# Substitutions in a nanobody against a Fusobacterium ASCH domain protein

The binder covers a loop near the N-terminus of its target, an ASCH domain-containing protein from Fusobacterium, together with the neighbouring strands. This surface mixes valines and aromatic rings with charged side chains and exposed backbone. All structures and binding effects described here come from computation, not experiment.

Target sequence: MENTKVKGLLLSWKPEVSVWDYEKVYSDIQNGKKVKTIGWRTRALQEVKIGMEVFIMKLGEEPKGIIAHGHVVKGPYLENETYYVDIEFDSIQNTNNEKEIISLAELKNKFKSKTWDSQGDAVGSYIDETILPELKEMWDELVKKDK

Starting nanobody sequence: EVQLLESGGGLVQAGDSLRLSCAASGRTSNIYAVGWFRQAPGKEREFVAAINWSGGTTYYADSVKGRFTISRDNAKNTVYLQMNSLKPEDTAIYYCAARVNRRVNPIGDASLYAYWGQGTQVTVSS

Predicted starting complex, target first:
């Protein structure tokens, strides 16, 4: 029996401001490849560990919501006064299809205790243990249906 | 390993247009993005515009959106900044910069650009 609180990591991407090789990650995963993104900016989050689940929130223009899932494979590490994590992605969805993502509206309605759309560039926040299991279930169901 | 040479600066009047060029040479296959930054006397350097090397996606600071256009000539490894409807507050030294790392950060974060040109002066008189 484990009583350890297990947190997830929420990172944000605004395509209008932050550069991410989304198209390559999407294509590689659709072709069955394991894909890493090296150096995703985050703030100083002392509880980040290897293996921590990561969700990517697309913000900016519509549609907005969670578009990808993976886990931390390195970090947090400090480089030139900025913290980073490396992420291995296991699933990623088409950002232009609202049926393939967990919408920001749905997240706000279902999980009112957490702020989902923090301001600024990819700041990073925790997804606490009271949310993470159900969120992962929602994501797994979404990804299974779209295959 | 990447060299950048800006050109096209000068003295113009408010409302005029100018086109800046940034010629890239050396190991240009490593470029991830090219951006323009500017610095007015007594002010901090600020982001102006950038273009992603592979997909051609463009980015603009709010202060120039709608007036400036960034573009790339792949055959010449040259990036252009078309500056229309120039205002006195556009007066600055304009720097071209190249980013080779593929980290996920704001495109306007100057600290991520490893290679910089020497700059070209743009002066807009009223």
């Amino acid at each position: 029996m484990e009583n350890t609180k297990v947190k997830g990591l929420l990172l944000s991407w605004k395509p209008e401001v932050s550069v991410w090789d989304y198209e390559k990650v999407y294509s590689d995963i659709q072709n069955g490849k394991k894909v890493k993104t090296i150096g995703w900016r985050t703030r100083a989050l002392q509880e980040v560990k290897i293996g921590m689940e990561v969700f990517i929130m697309k913000l900016g223009e519509e549609p907005k919501g969670i578009i990808a899932h993976g886990h931390v494979v390195k970090g947090p590490y400090l480089e030139n006064e900025t913290y980073y994590v490396d992420i291995e992605f296991d699933s990623i969805q088409n950002t232009n299809n609202e049926k393939e993502i967990i919408s920001l509206a749905e997240l706000k309605n279902k999980f009112k205790s957490k702020t989902w759309d923090s301001q600024g560039d990819a700041v990073g926040s925790y997804i606490d243990e009271t949310i993470l299991p159900e969120l992962k279930e929602m994501w797994d169901e979404l990804v299974k249906k779209d295959k | 390993e990447v060299q950048l040479l800006e050109s096209g600066g000068g003295l113009v009047q408010a409302g005029d247009s100018l086109r800046l060029s940034c010629a890239a040479s050396g190991r240009t296959s490593n470029i991830y993005a090219v951006g323009w930054f500017r610095q007015a006397p007594g002010k901090e350097r600020e982001f102006v515009a950038a273009i992603n090397w592979s997909g051609g996606t463009t980015y603009y600071a709010d202060s120039v959106k709608g007036r400036f256009t960034i573009s790339r000539d792949n055959a010449k490894n040259t990036v252009y900044l078309q500056m229309n409807s120039l205002k006195p507050e556009d007066t600055a030294i304009y720097y071209c910069a190249a980013r080779v790392n593929r980290r996920v950060n704001p495109i306007g974060d100057a600290s991520l650009y490893a290679y910089w040109g020497q700059g070209t002066q743009v002066t807009v008189s009223s």

Residues are numbered sequentially along each chain, without an antibody numbering scheme. The target's loop runs from P15 to D21, and the strands contribute T37 to R41, E79 and Y84. The binder's CDR3 contacts both regions, while CDR1 and CDR2 meet the loop. Each mutant is compared with the parent, the best design so far.

## Mutant 1: V104->L

The binder's V104, in CDR3, packs against target W20 and W40 and forms backbone hydrogen bonds with G39 and R41. What does a longer aliphatic side chain do here?

Result: Predicted binding is much weaker, and the parent stays. The complex cannot be modelled reliably. Leucine may be too long to fit beside the tryptophans while the backbones remain paired.

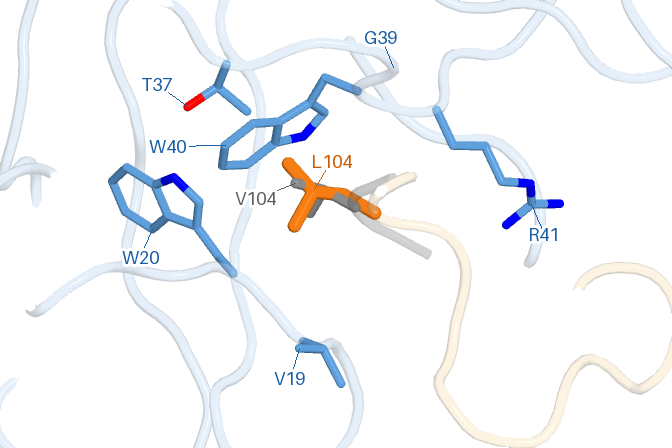
V104->L near target W20, G39, W40 and R41, with the old side chain gray, the new one orange and target residues blue. The close-ups each come from a single predicted structure, whose polar contacts are dashed; the text goes by what most predictions agree on, which may be fewer bonds.

## Mutant 2: Y59->K

In CDR2, the binder's Y59 lies against target E16, V17 and V19. How does lysine fare beside this partly acidic patch?

Result: Predicted affinity is far lower, so Y59 is kept. No dependable binding arrangement emerges. A possible attraction to the glutamate probably cannot replace the ring's broad packing surface.

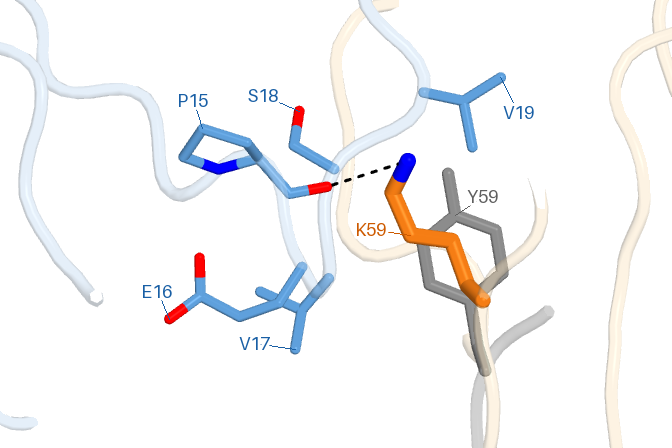
Y59->K beside the target stretch from P15 to V19.

## Mutant 3: I107->D and L112->S

Within CDR3, I107 pairs its backbone with target V17 and packs on V19, while L112 grazes target Y84. What happens when both become polar?

Result: The mutant is predicted to bind much worse and is dropped. Its position on the target is uncertain. A charge beside the valines could be costly, but the substitutions cannot be judged separately.

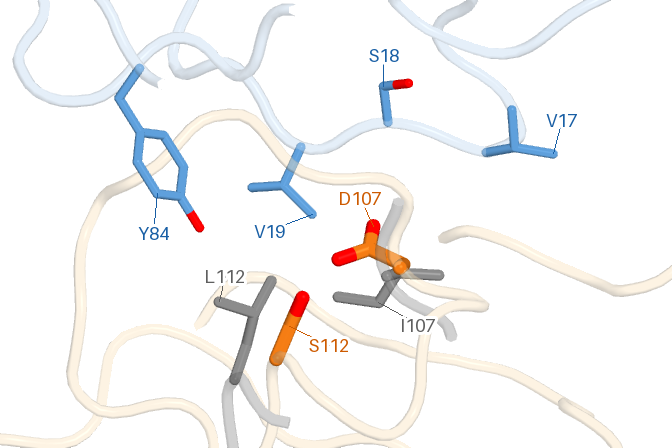
I107->D and L112->S with target V17, S18, V19 and Y84.

## Mutant 4: P106->L

The binder's P106, in CDR3, rests on target R41 and D121. What follows from exchanging its rigid ring for leucine?

Result: Predicted binding is improved, and this mutant becomes the parent. L106 packs on target V17 and D121, and binder I107 now reaches V17 too. Binder N105 gains a hydrogen bond to target R41 but loses its backbone bond to V19. Better nonpolar cover of V17 is a plausible cause.

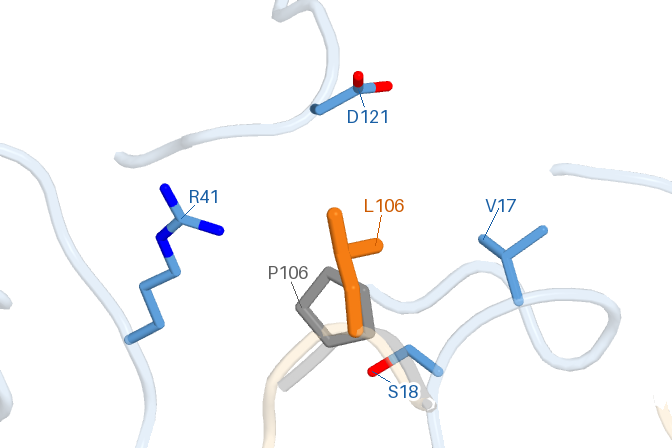
P106->L among target V17, S18, R41 and D121.

## Mutant 5: N52->R

N52, in the binder's CDR2, only brushes target V19. How does a long, positively charged side chain compare?

Result: Predicted affinity is higher, and R52 is carried forward. It packs on target V19 and forms a salt bridge with D21. Binder N105 regains its backbone bond to V19, while binder R103 loses a hydrogen bond to target Y77. Arginine likely suits this spot by passing over the valine to reach the acid.

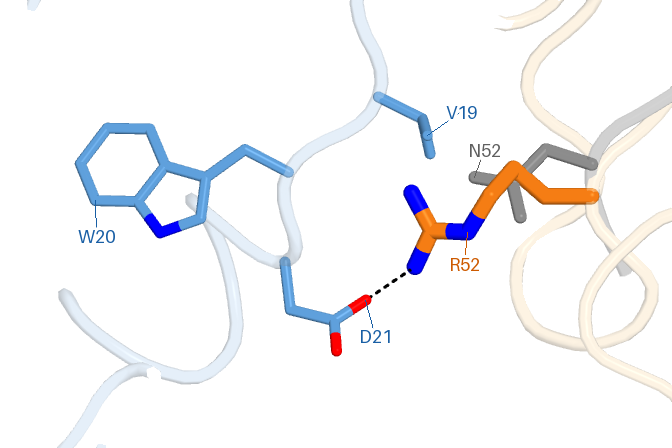
N52->R beside target V19, W20 and D21.

## Mutant 6: N105->T

The binder's N105, in CDR3, hydrogen-bonds with target S18, V19, R41 and Y84, and packs on R41. What changes with threonine?

Result: Predicted binding is essentially unchanged, and the parent keeps N105. T105 retains the backbone bond to target V19 and packs on R41 and Y84, without the other hydrogen bonds. Those bonds appear dispensable, or are offset by packing.

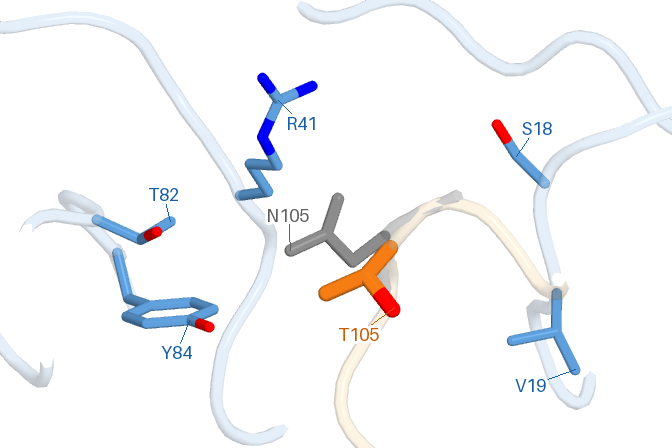
N105->T with target S18, V19, R41 and Y84.

## Mutant 7: N101->S

N101, in the binder's CDR3, makes only glancing contact with target E79. Does a smaller polar residue matter?

Result: The predicted effect is neutral, so the substitution is not adopted. S101 has no consistent target contact, suggesting that this position contributes little.

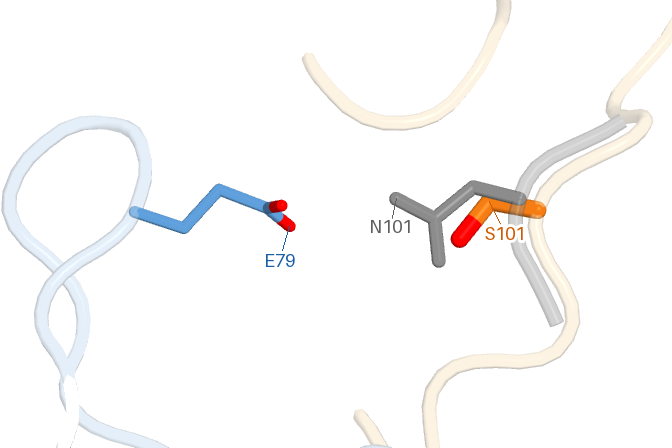
N101->S near target E79.

## Mutant 8: R52->Y

The binder's R52 packs on target V19 and pairs with the charge of D21. How does an uncharged ring compare?

Result: Predicted binding is reduced, and R52 stays. Y52 still packs on target V19, but the salt bridge disappears, as do binder Y32's contacts with D21. Packing alone seems not to replace the positive charge.

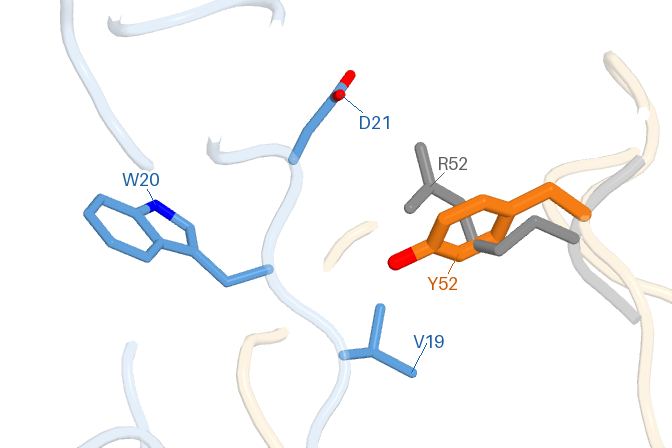
R52->Y beside target V19, W20 and D21.

## Mutant 9: I107->P and L112->F

The binder's I107 now packs on target V17 and V19 and still pairs with V17's backbone, while L112 skims target Y84. What do proline and phenylalanine bring?

Result: The predicted effect is strongly negative, and neither is kept. The modelled placement is unreliable. Proline lacks an amide hydrogen and could disrupt backbone pairing, although F112 may also contribute.

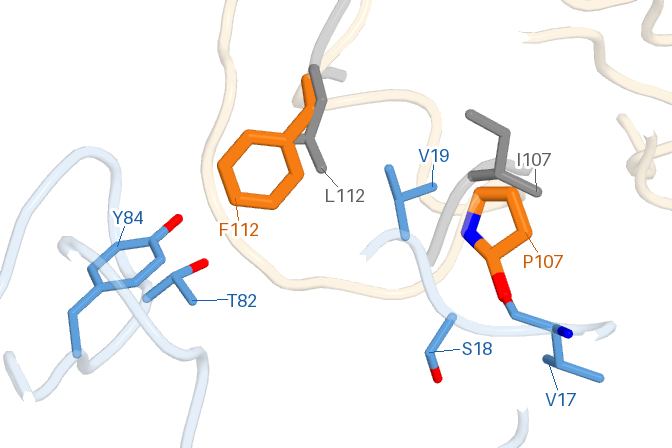
I107->P and L112->F with target V17, V19 and Y84.

## Mutant 10: Y32->V

In CDR1, the binder's Y32 packs on target V19 and D21 and hydrogen-bonds to D21. How does a small nonpolar residue perform?

Result: This mutant is predicted to bind worse, so Y32 remains. V32 hardly reaches target V19 and leaves D21 altogether. Binder R99 now packs on V19, but apparently cannot make up for the lost ring and hydroxyl.

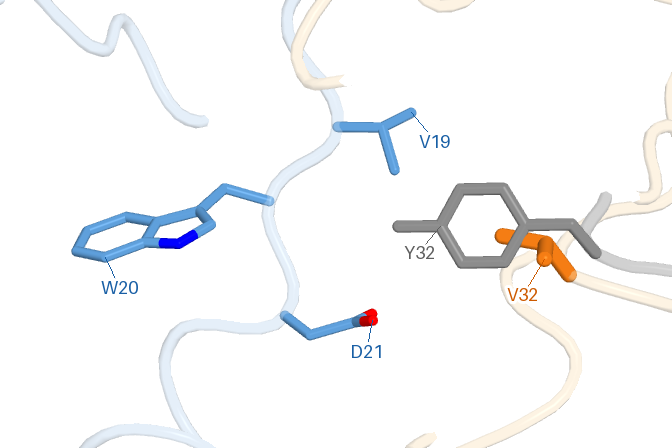
Y32->V near target V19, W20 and D21.

## Mutant 11: R99->Y

In the parent, CDR3's R99 touches target V19 only lightly. What does tyrosine do in its place?

Result: Predicted affinity is lower, and R99 is retained. Y99 packs on target V19, but binder N105 loses hydrogen bonds to target S18 and R41, and binder Y32's bond shifts to the backbone of D21. Other contacts form, so this mixed picture offers no clear explanation.

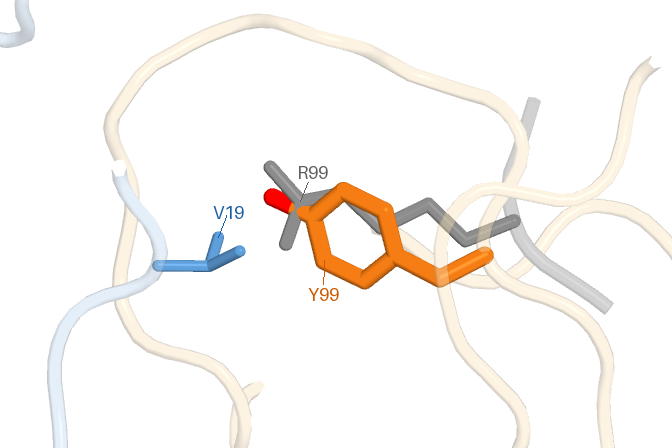
R99->Y next to target V19.

## Mutant 12: R102->Y

The binder's R102, in CDR3, forms a salt bridge with target D21 in the current parent. What is the effect of tyrosine here?

Result: Predicted binding is weaker, and the parent stands. Y102 packs on target V19 and D21 and hydrogen-bonds to D21's backbone, while binder Y32 loses its hold on D21. As at binder position 52, charge pairing seems more valuable than a ring.

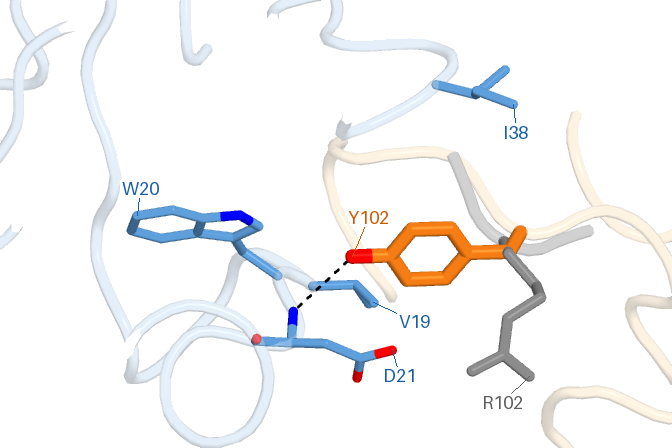
R102->Y with target V19, W20, D21 and I38.

## Mutant 13: Y59->H and I107->W

The binder's Y59 packs on target E16 and V19, and I107 lies along V17 and V19. How do a smaller ring at 59 and a bulky one at 107 combine?

Result: Predicted binding is greatly reduced, and both are discarded. H59 packs on target E16 and bonds to its backbone but leaves V19. W107 keeps isoleucine's contacts, adding packing on target S18 and a bond to P15's backbone. These contacts do not explain the drop, and either substitution could be responsible.

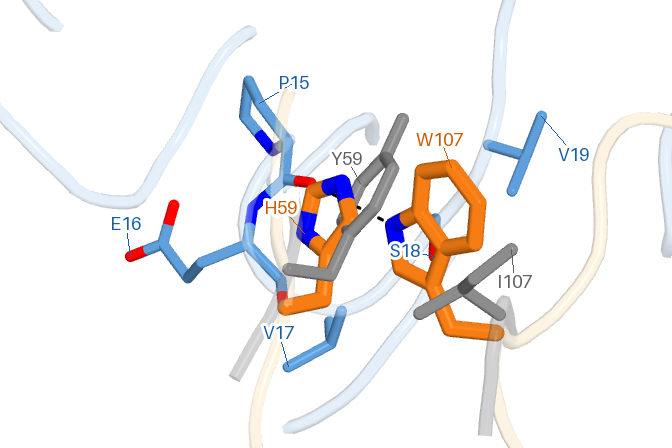
I107->W and Y59->H along target P15 to V19.

## Mutant 14: I107->L

The binder's I107 branches close to its backbone, where it meets target V17 and V19. Does moving the branch outward matter?

Result: Predicted affinity is much lower, so I107 stays. L107 keeps the backbone bond to target V17 and the packing on V19, but no longer packs on V17. Binder L106 also loses contact with target D121. Isoleucine's shape probably both fits the valines and favors an extended backbone.

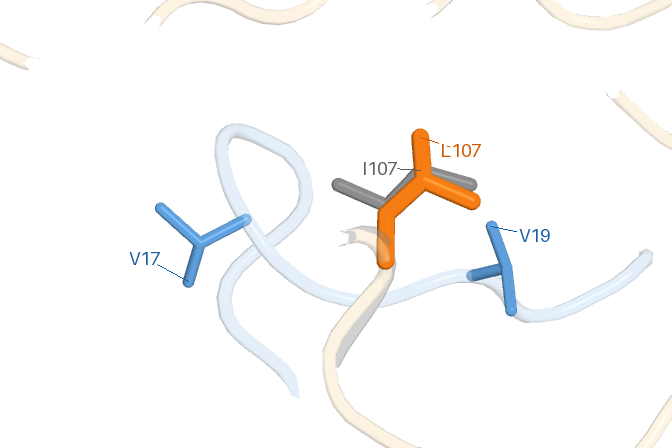
I107->L against target V17 and V19.

## Mutant 15: Y32->V and L106->P

The binder's Y32 contacts target V19 and D21, and L106 packs on V17 and D121. What happens when valine at 32 accompanies the original proline at 106?

Result: The pair is predicted to bind far worse and is not kept. V32 scarcely touches target V19, and P106 only skims V17, S18, R41 and D121. The predicted loss exceeds that of Y32->V alone, again suggesting that leucine's packing matters.

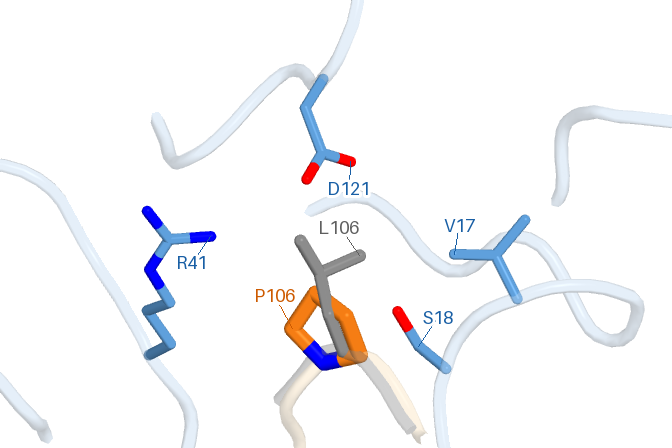
L106->P among target V17, S18, R41 and D121.

## Mutant 16: N105->T and L112->Q

The binder's N105 hydrogen-bonds with target S18, V19, R41 and Y84, while L112 makes slight contact with Y84. How do threonine and glutamine work together?

Result: Predicted binding is stronger, and this mutant becomes the parent. T105 keeps only the backbone bond to target V19, and Q112 hydrogen-bonds to Y84. Since N105->T alone is neutral, glutamine likely supplies the gain, although it is untested without T105.

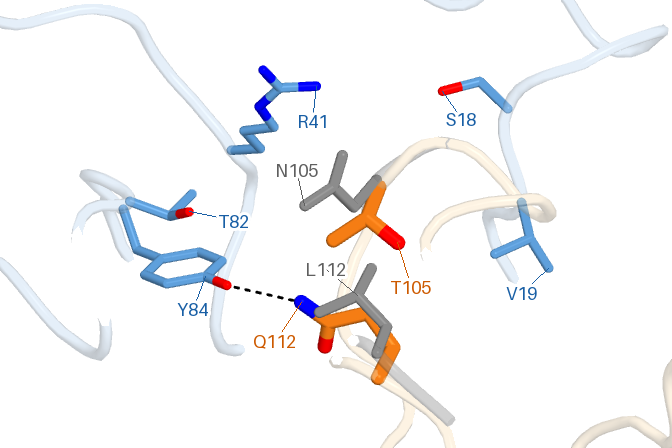
N105->T and L112->Q with target S18, V19, R41 and Y84.

## The best design

Mutant 16 is the best overall, carrying N52->R, N105->T, P106->L and L112->Q. It is predicted to bind far better than the starting nanobody, and its interface is modelled with confidence.

Final sequence: EVQLLESGGGLVQAGDSLRLSCAASGRTSNIYAVGWFRQAPGKEREFVAAIRWSGGTTYYADSVKGRFTISRDNAKNTVYLQMNSLKPEDTAIYYCAARVNRRVTLIGDASQYAYWGQGTQVTVSS

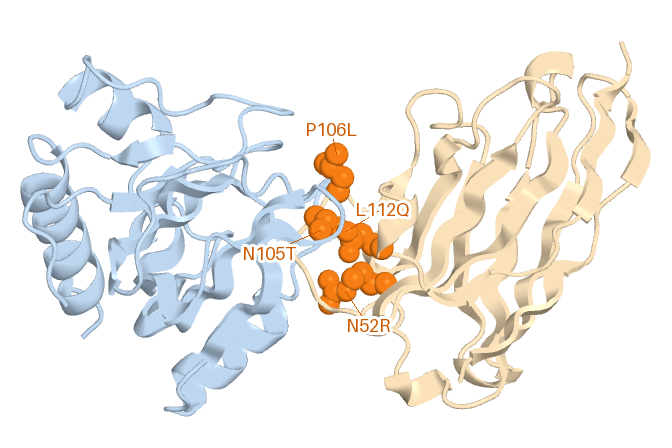
The whole final complex, with the target pale blue, the binder pale orange and side chains that differ from the start as orange spheres.

## What this target wants from a binder

The predictions favor a CDR3 whose backbone pairs with the target, through binder V104 at target G39 and R41, position 105 at V19, and I107 at V17. Shape matters along this stretch: valine at 104 beside target W20 and W40, and leucine at 106 and isoleucine at 107 over V17. Position 105 accepts asparagine or threonine.

Around target D21, the predictions favor arginines at binder positions 52 and 102 and tyrosine at 32. In the final model, R52 also reaches target E23, and binder R103, never varied, pairs with E79. Tyrosine is preferred at binder position 59, against target E16. Glutamine at 112, alongside T105, offers a hydrogen bond to target Y84.

The predictions argue against leucine at binder positions 104 or 107, lysine at 59, valine at 32, proline at 106, and tyrosine in place of R52, R99 or R102. Extra contacts are no guarantee of higher predicted affinity, especially when they come at the expense of a salt bridge or a close fit.